Interviewer: The site on this DUF2513 domain-containing protein is helical, with greasy side chains lying beside lysines and serines. How does a binder cover the nonpolar surface while accommodating its polar neighbors?

The target sequence is: MKLNPDCIRDILLAVEDTSSYGKIISSFELYKSKSLSNYSENEILYHVRQLAWSKMLEQTDFYLDNSFSILDLSPQGHEFLNNIRSDDNWNKTKEFSGKLGSFAISTLQSVASSVMSISIQKYLGL

The starting minibinder, 65 residues long, is: SREAEYYIEALRDNGVSEYEVRKLARLVETGRLLQAAILAIILDYLYDTPITREADEFFARLAAQ

Computed backbone of the complex, before any changes:
Amino acid sequence: MKLNPDCIRDILLAVEDTSSYGKIISSFELYKSKSLSNYSENEILYHVRQLAWSKMLEQTDFYLDNSFSILDLSPQGHEFLNNIRSDDNWNKTKEFSGKLGSFAISTLQSVASSVMSISIQKYLGL
Amino acid sequence: SREAEYYIEALRDNGVSEYEVRKLARLVETGRLLQAAILAIILDYLYDTPITREADEFFARLAAQ
């Protein structure tokens, strides 16, 4: 399955929105989420595995029945989401990553960090 | 490489700031070719000139090796 960058961002947003103090997020909560309703369970599971592998999620467990659990976004996941939350920054991140020929999470992370840095500099007039 | 030095100098000669040119040169010199390619793309986005477009394409190819 090919990486879908929009599915990656939508999962990070859904985890942030669903997370609450000390409560584990179940795969059932994500599969039923309105924000993820355009993705199949297989596409959601695939991208959750990729995010866990990239250390963007805290305390993930995967089960043989294709269910999983997530505690929260990791600190790295929060930082990445902060850089891609803005649609303007996200669209630039996808455009530039596409020119590099990769939507790997490590590429998205590197490009997003650089796009955010430029946006801050322009805002401050630097 | 000779081509990287050419583009770095051409960017300077075509109005890209000294700060940005030195940052690009440092990334190339330290072998951080993905970061160099990202910076070249951003420079083409900001300046939108024939030379920033050529440099962008070159550094993307260099990072893909």
């Amino acid at each position: 399955m090919k990486l879908n960058p929009d599915c990656i961002r939508d999962i990070l947003l859904a985890v942030e929105d669903t997370s609450s103090y000390g409560k584990i997020i179940s795969s059932f909560e994500l599969y039923k989420s309105k924000s993820l309703s355009n993705y199949s369970e297989n596409e959601i599971l695939y991208h959750v595995r990729q995010l866990a592998w990239s250390k963007m999620l805290e305390q993930t467990d995967f089960y043989l029945d294709n269910s999983f659990s997530i505690l929260d976004l990791s600190p790295q996941g929060h930082e990445f989401l902060n850089n891609i939350r803005s649609d303007d920054n996200w669209n630039k991140t996808k455009e530039f990553s596409g020119k590099l020929g990769s939507f790997a999470i490590s590429t998205l992370q590197s490009v997003a960090s650089s796009v955010m840095s430029i946006s801050i500099q322009k805002y401050l007039g630097l | 490489s000779r081509e990287a030095e050419y583009y770095i100098e051409a960017l300077r000669d075509n109005g890209v700031s000294e700060y940005e040119v030195r940052k690009l040169a440092r990334l190339v010199e330290t072998g951080r070719l993905l970061q160099a390619a990202i910076l070249a793309i951003i420079l083409d986005y900001l300046y939108d000139t024939p030379i920033t477009r050529e440099a962008d394409e070159f550094f993307a190819r260099l990072a893909a090796q």

Designer: It begins mainly with its third helix, where L34, I38, I41, I42, Y45 and L46 meet target residues between K92 and K122. Every structure here, like every gain, loss or lack of change, is estimated by computation rather than measured.

Interviewer: What happens with the binder substitution L34->Y?

Designer: L34 rests against target L100. With tyrosine, predicted affinity is lower than for the starting design. The binder cannot be placed reliably, so the new contacts are unknown, but a larger, polar-tipped ring may suit that leucine poorly.

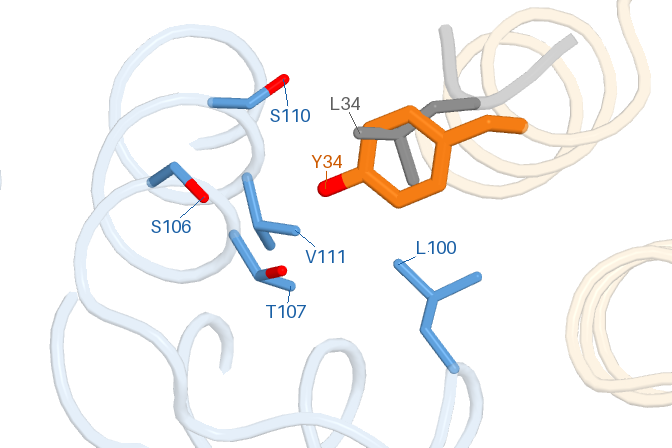
L34->Y near target L100, S110 and V111, with the old side chain gray, the new one orange and target residues blue. Each close-up shows one of several predicted models, with close polar atoms joined by dashes; the discussion ignores those that don't recur across predictions.

Interviewer: And I41->A/D56->Y?

Designer: I41 contacts target F96, K99 and L100, while D56, on helix 4, forms a salt bridge with K99. The pair is computed to be unfavorable, with no dependable pose. Losing either nonpolar bulk or the charge pair could be responsible.

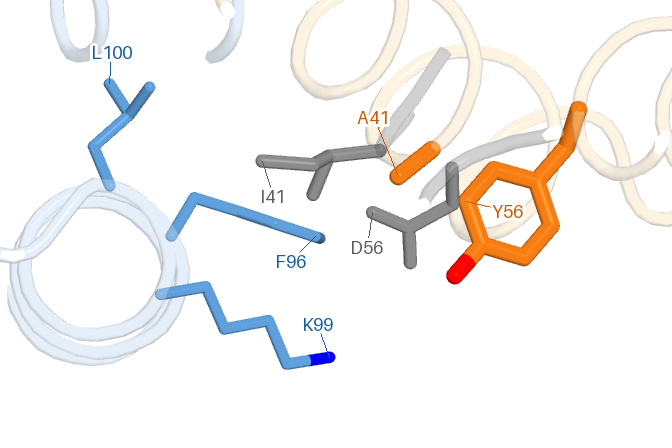
I41->A/D56->Y beside target F96, K99 and L100.

Interviewer: What about A37->V/D56->S?

Designer: A37, on helix 3, grazes target L100, and D56 has its salt bridge. Predicted affinity is lower and the placement is uncertain. Valine may crowd the interface, or serine may miss the attraction to lysine.

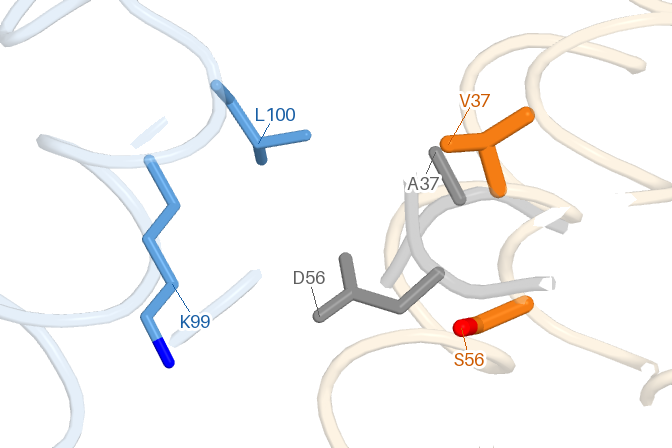
A37->V/D56->S near target K99 and L100.

Interviewer: How does S17->P fare?

Designer: S17 lies in a loop, without lasting contact with the target. Predicted affinity is higher, and this candidate becomes the running best. Proline makes no consistent contact either, so the interface does not explain the gain; it might stiffen the loop.

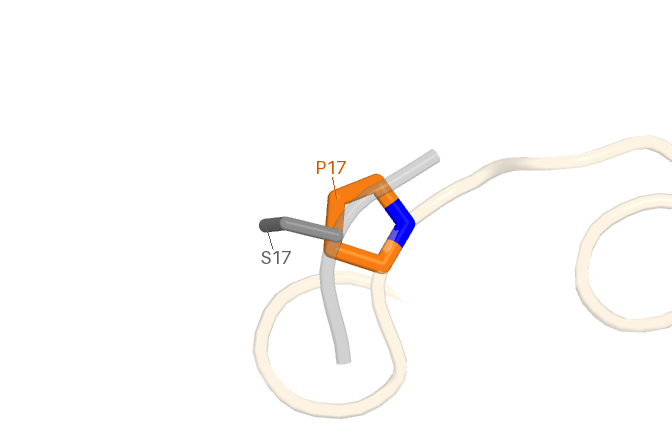
S17->P, with no target residue close enough to draw.

Interviewer: With P17 carried forward, what does I38->M do?

Designer: I38 sits against target S110 and V111. The substitution is computed to be unfavorable, and no clear binding arrangement emerges. Flexible methionine may fill that space less neatly than branched isoleucine.

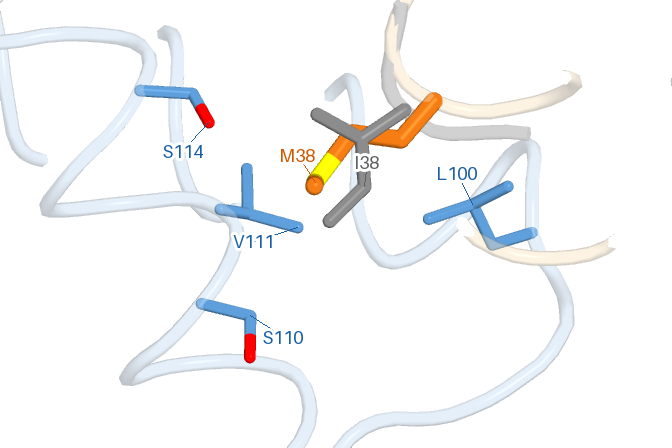
I38->M among target L100, S110, V111 and S114.

Interviewer: And I41->L?

Designer: I41 spans target F96, K99 and L100. Leucine gives lower predicted affinity and an unresolved pose. Since the two side chains are isomers, the position of the branch probably matters.

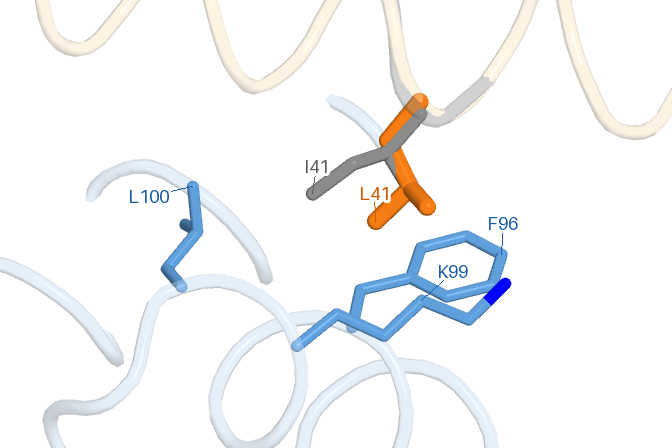
I41->L laid onto the earlier design's pose, beside target F96, K99 and L100.

Interviewer: What about I41->Y?

Designer: This replaces the same isoleucine against target F96, K99 and L100. Predicted affinity is much lower, with no trustworthy placement. The ring may be too large, or its hydroxyl costly to bury.

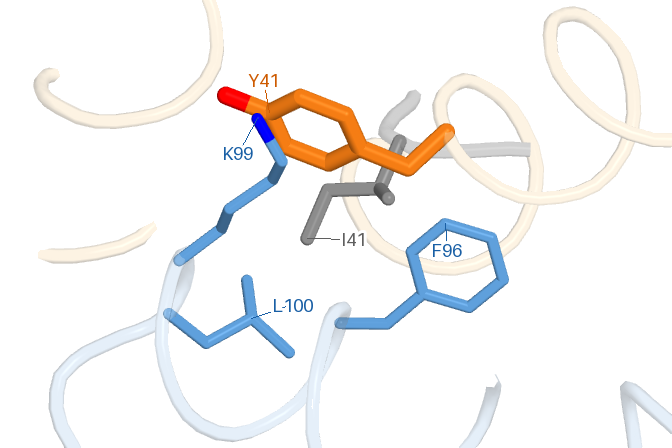
I41->Y with target F96, K99 and L100.

Interviewer: How does A37->N/I41->W compare?

Designer: A37 brushes target L100, which I41 contacts along with F96 and K99. The candidate is computed to be unfavorable, and its geometry is uncertain. Both side chains grow, about a helical turn apart, so either could crowd the target.

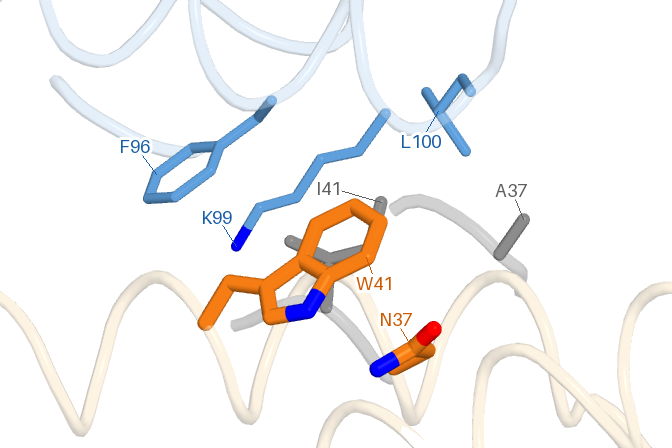
A37->N/I41->W near target F96, K99 and L100.

Interviewer: What does L46->F do?

Designer: In the running best, L46 only just reaches target K122. Phenylalanine is computed to be strongly unfavorable. There is no reliable pose to explain so large a loss, though a rigid ring may be hard to accommodate.

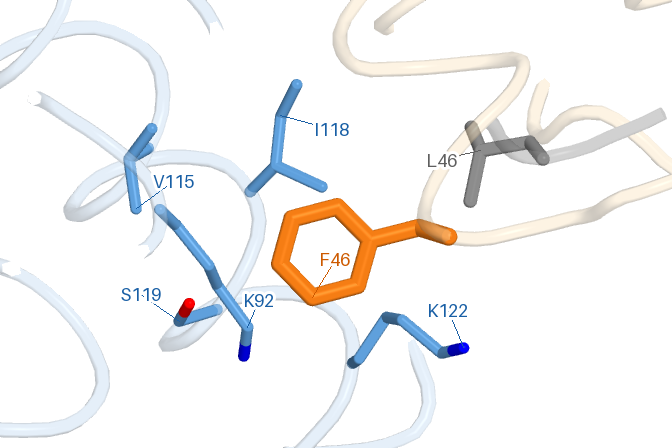
L46->F near target K92, I118, S119 and K122.

Interviewer: And A37->D/D44->V?

Designer: Both lie on helix 3, with A37 lightly touching target L100 and D44 skimming target K99. Predicted affinity is far lower, leaving the complex poorly defined. A carboxylate beside leucine could be costly, as could removing one near lysine.

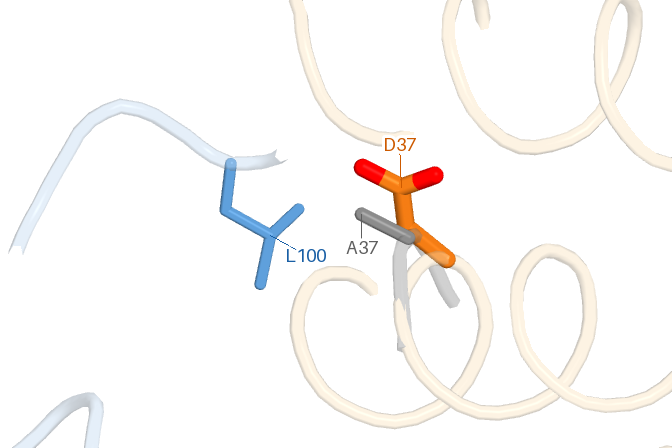
A37->D beside target L100.

Interviewer: What about D56->A alone?

Designer: D56 has only marginal contact with target K99 in the running best. Alanine lowers predicted affinity, and the binder has no clear placement. Even a loose association with that lysine may be useful.

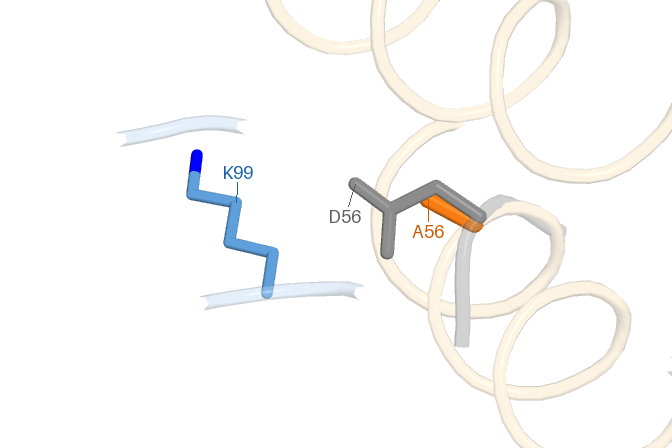
D56->A beside target K99.

Interviewer: And D56->W?

Designer: It starts from the same faint contact with target K99. This substitution is computed to be favorable and joins P17 in the running best. W56 lies against K99, and binder I42 gains contact with target F96. Lysine has a long hydrocarbon stem, which a broad indole can plausibly cover better than aspartate or alanine.

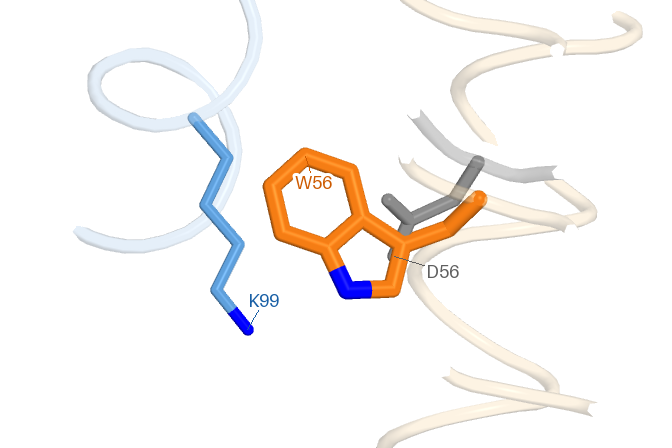
D56->W beside target K99.

Interviewer: What comes of A37->K/I41->T?

Designer: A37 sits at the edge of target L100, and I41 still meets F96, K99 and L100. Predicted affinity is much lower, without a credible pose. Both substitutions bring polar groups to a largely nonpolar patch, which may explain the loss.

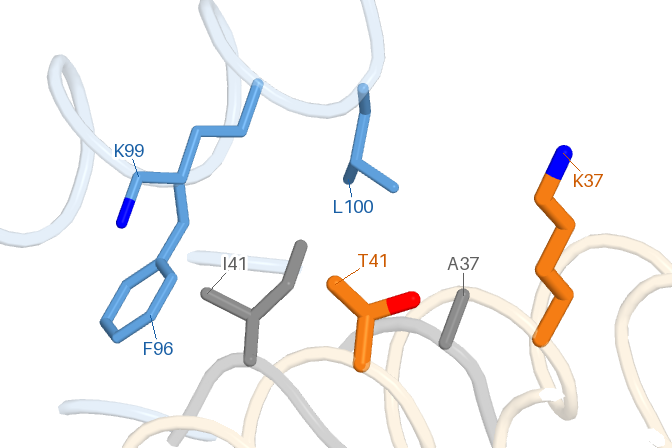
A37->K/I41->T near target F96, K99 and L100.

Interviewer: How about I38->L/L46->V?

Designer: I38 contacts target S110 and V111, while L46 grazes target I118 and K122. Together the substitutions are computed to be unfavorable. L38 keeps V111 but trades S110 for L100, V46 has no persistent partner, and binder I42 loses target F96 and S114. The helix may sit less snugly, though neither substitution can be singled out.

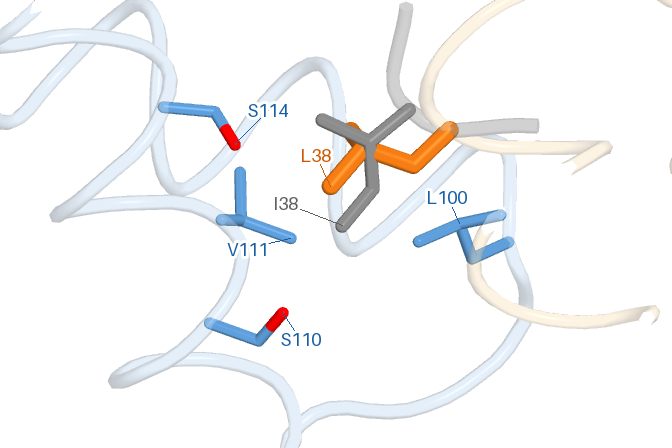
I38->L among target L100, S110, V111 and S114.

Interviewer: And E20->M/Y45->Q?

Designer: E20, on helix 2, has no regular target partner, whereas Y45 leans on target K92 and F96. The pair is computed to be very unfavorable, and the pose is uncertain. Losing the aromatic ring is a plausible cause, but methionine could contribute.

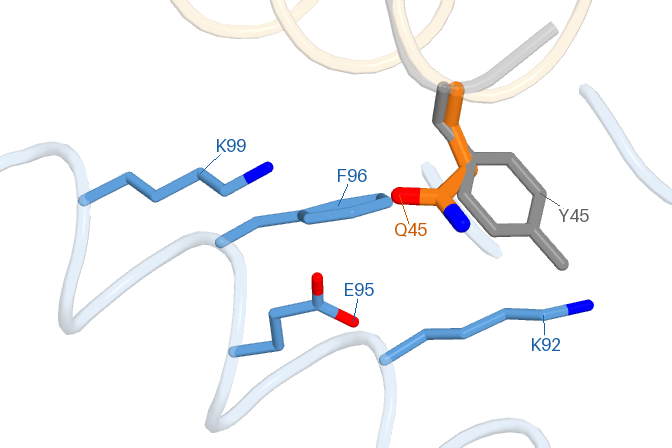
Y45->Q near target K92, E95, F96 and K99.

Interviewer: What happens with L34->Q/Y45->R?

Designer: L34 covers target L100, and Y45 covers target K92 and F96. This candidate has far lower predicted affinity and no dependable arrangement. Both positions become more polar, probably weakening the packing, and arginine may repel the target's lysines.

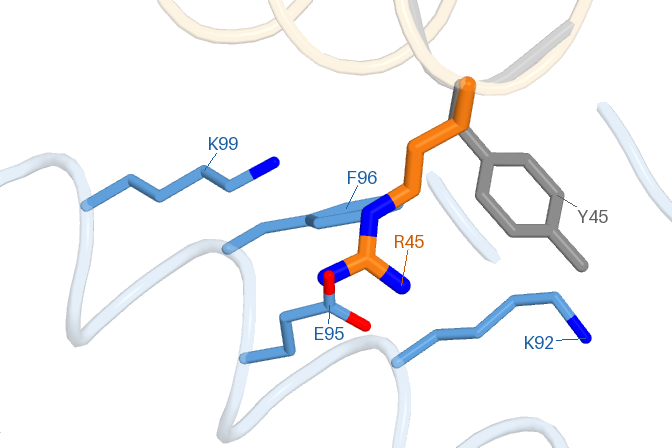
Y45->R laid onto the earlier design's pose, near target K92, E95, F96 and K99.

Interviewer: What about Y19->R/L46->V?

Designer: Y19, on helix 2, makes no sustained target contact, and L46 skims target I118 and K122. Predicted affinity is higher, so both substitutions enter the running best. The pose shifts. R19 still has no regular partner, but V46 meets target Y123, which binder E20 also touches and hydrogen-bonds to. Binder L34 gains target S110, while I42 gives up target S114 and I118.

The benefit may come from engaging Y123. However, V46 also appears in the unfavorable pairing with L38, so valine alone cannot take the credit.

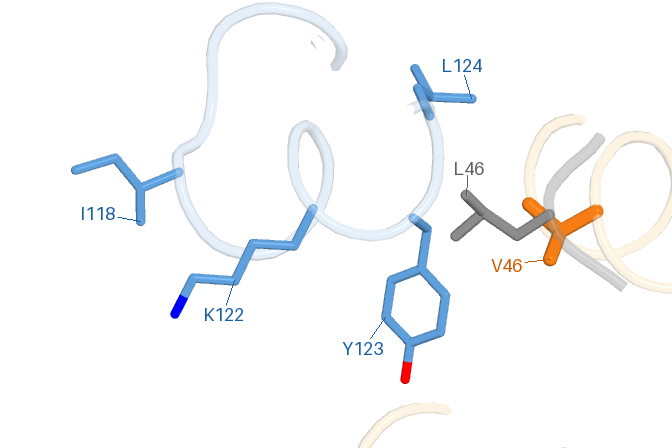
L46->V near target I118, K122, Y123 and L124.

Interviewer: How does A37->G fare?

Designer: A37 still just brushes target L100. Glycine is computed to be strongly unfavorable. It keeps that slight contact, but binder L34 loses target L100 and binder I42 loses target L124. Glycine favors helices less than alanine does, so it may loosen the helix carrying both.

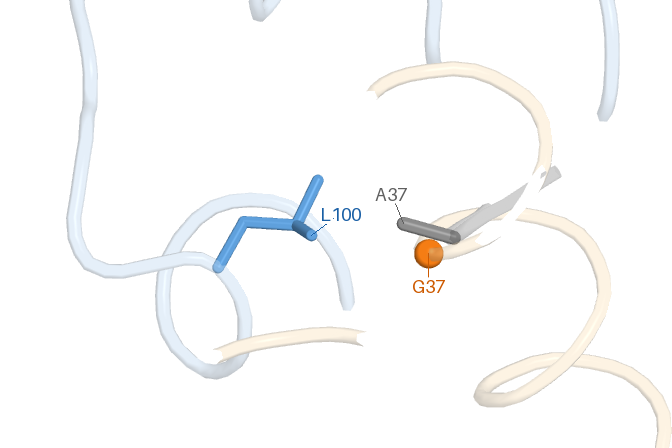
A37->G beside target L100.

Interviewer: And A37->G/I41->V?

Designer: A37 borders target L100, and I41 rests on F96, K99 and L100. Predicted affinity is much lower, and the binder cannot be positioned with confidence. Glycine alone already causes a large drop, so valine's own effect is unclear.

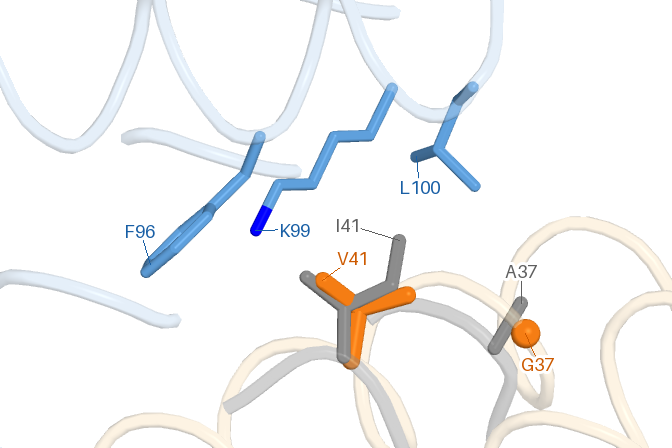
A37->G/I41->V near target F96, K99 and L100.

Interviewer: Which design comes out best overall?

Designer: The one carrying S17->P/Y19->R/L46->V/D56->W, which has far higher predicted affinity than the start and a confidently modelled interface.

Its sequence is: SREAEYYIEALRDNGVPEREVRKLARLVETGRLLQAAILAIILDYVYDTPITREAWEFFARLAAQ

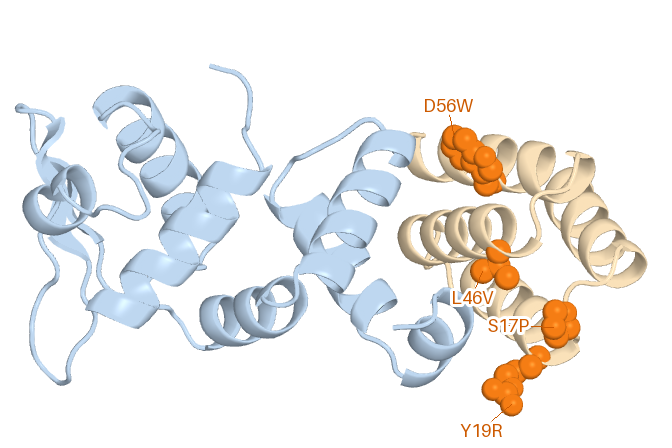
The whole final complex, with the target pale blue, the binder pale orange and side chains that differ from the start as orange spheres.

Interviewer: So what does this target want from a binder?

Designer: The predictions favor a closely fitted nonpolar face on helix 3. Branched aliphatic side chains carry its center: L34 against target L100 and S110, I38 against S110 and V111, I41 against F96, K99 and L100, and I42 against F96, I120 and L124. Position 37 is best left as small, helix-friendly alanine. Binder Y45 supplies an aromatic ring against target K92, F96 and L124, plus a hydrogen bond to K92.

At the edges, they favor tryptophan at binder position 56 against target K99, and a pose in which binder V46, Y47 and E20 gather around target Y123. Helix 2 adds polar contacts, with E20 hydrogen-bonding to that tyrosine and K23 to target S119. Loop proline 17 helps without a lasting target contact, while R19 and V46 are supported only as a pair.

They disfavor tyrosine at binder positions 34 and 41, phenylalanine at 46, glycine at 37, alanine at 56, and even conservative substitutions such as I38->M and I41->L. Candidates that add charged or polar residues to the central face also fare poorly, although most of that evidence comes from paired substitutions. In these models, a side chain on that face needs the right shape as well as nonpolar character.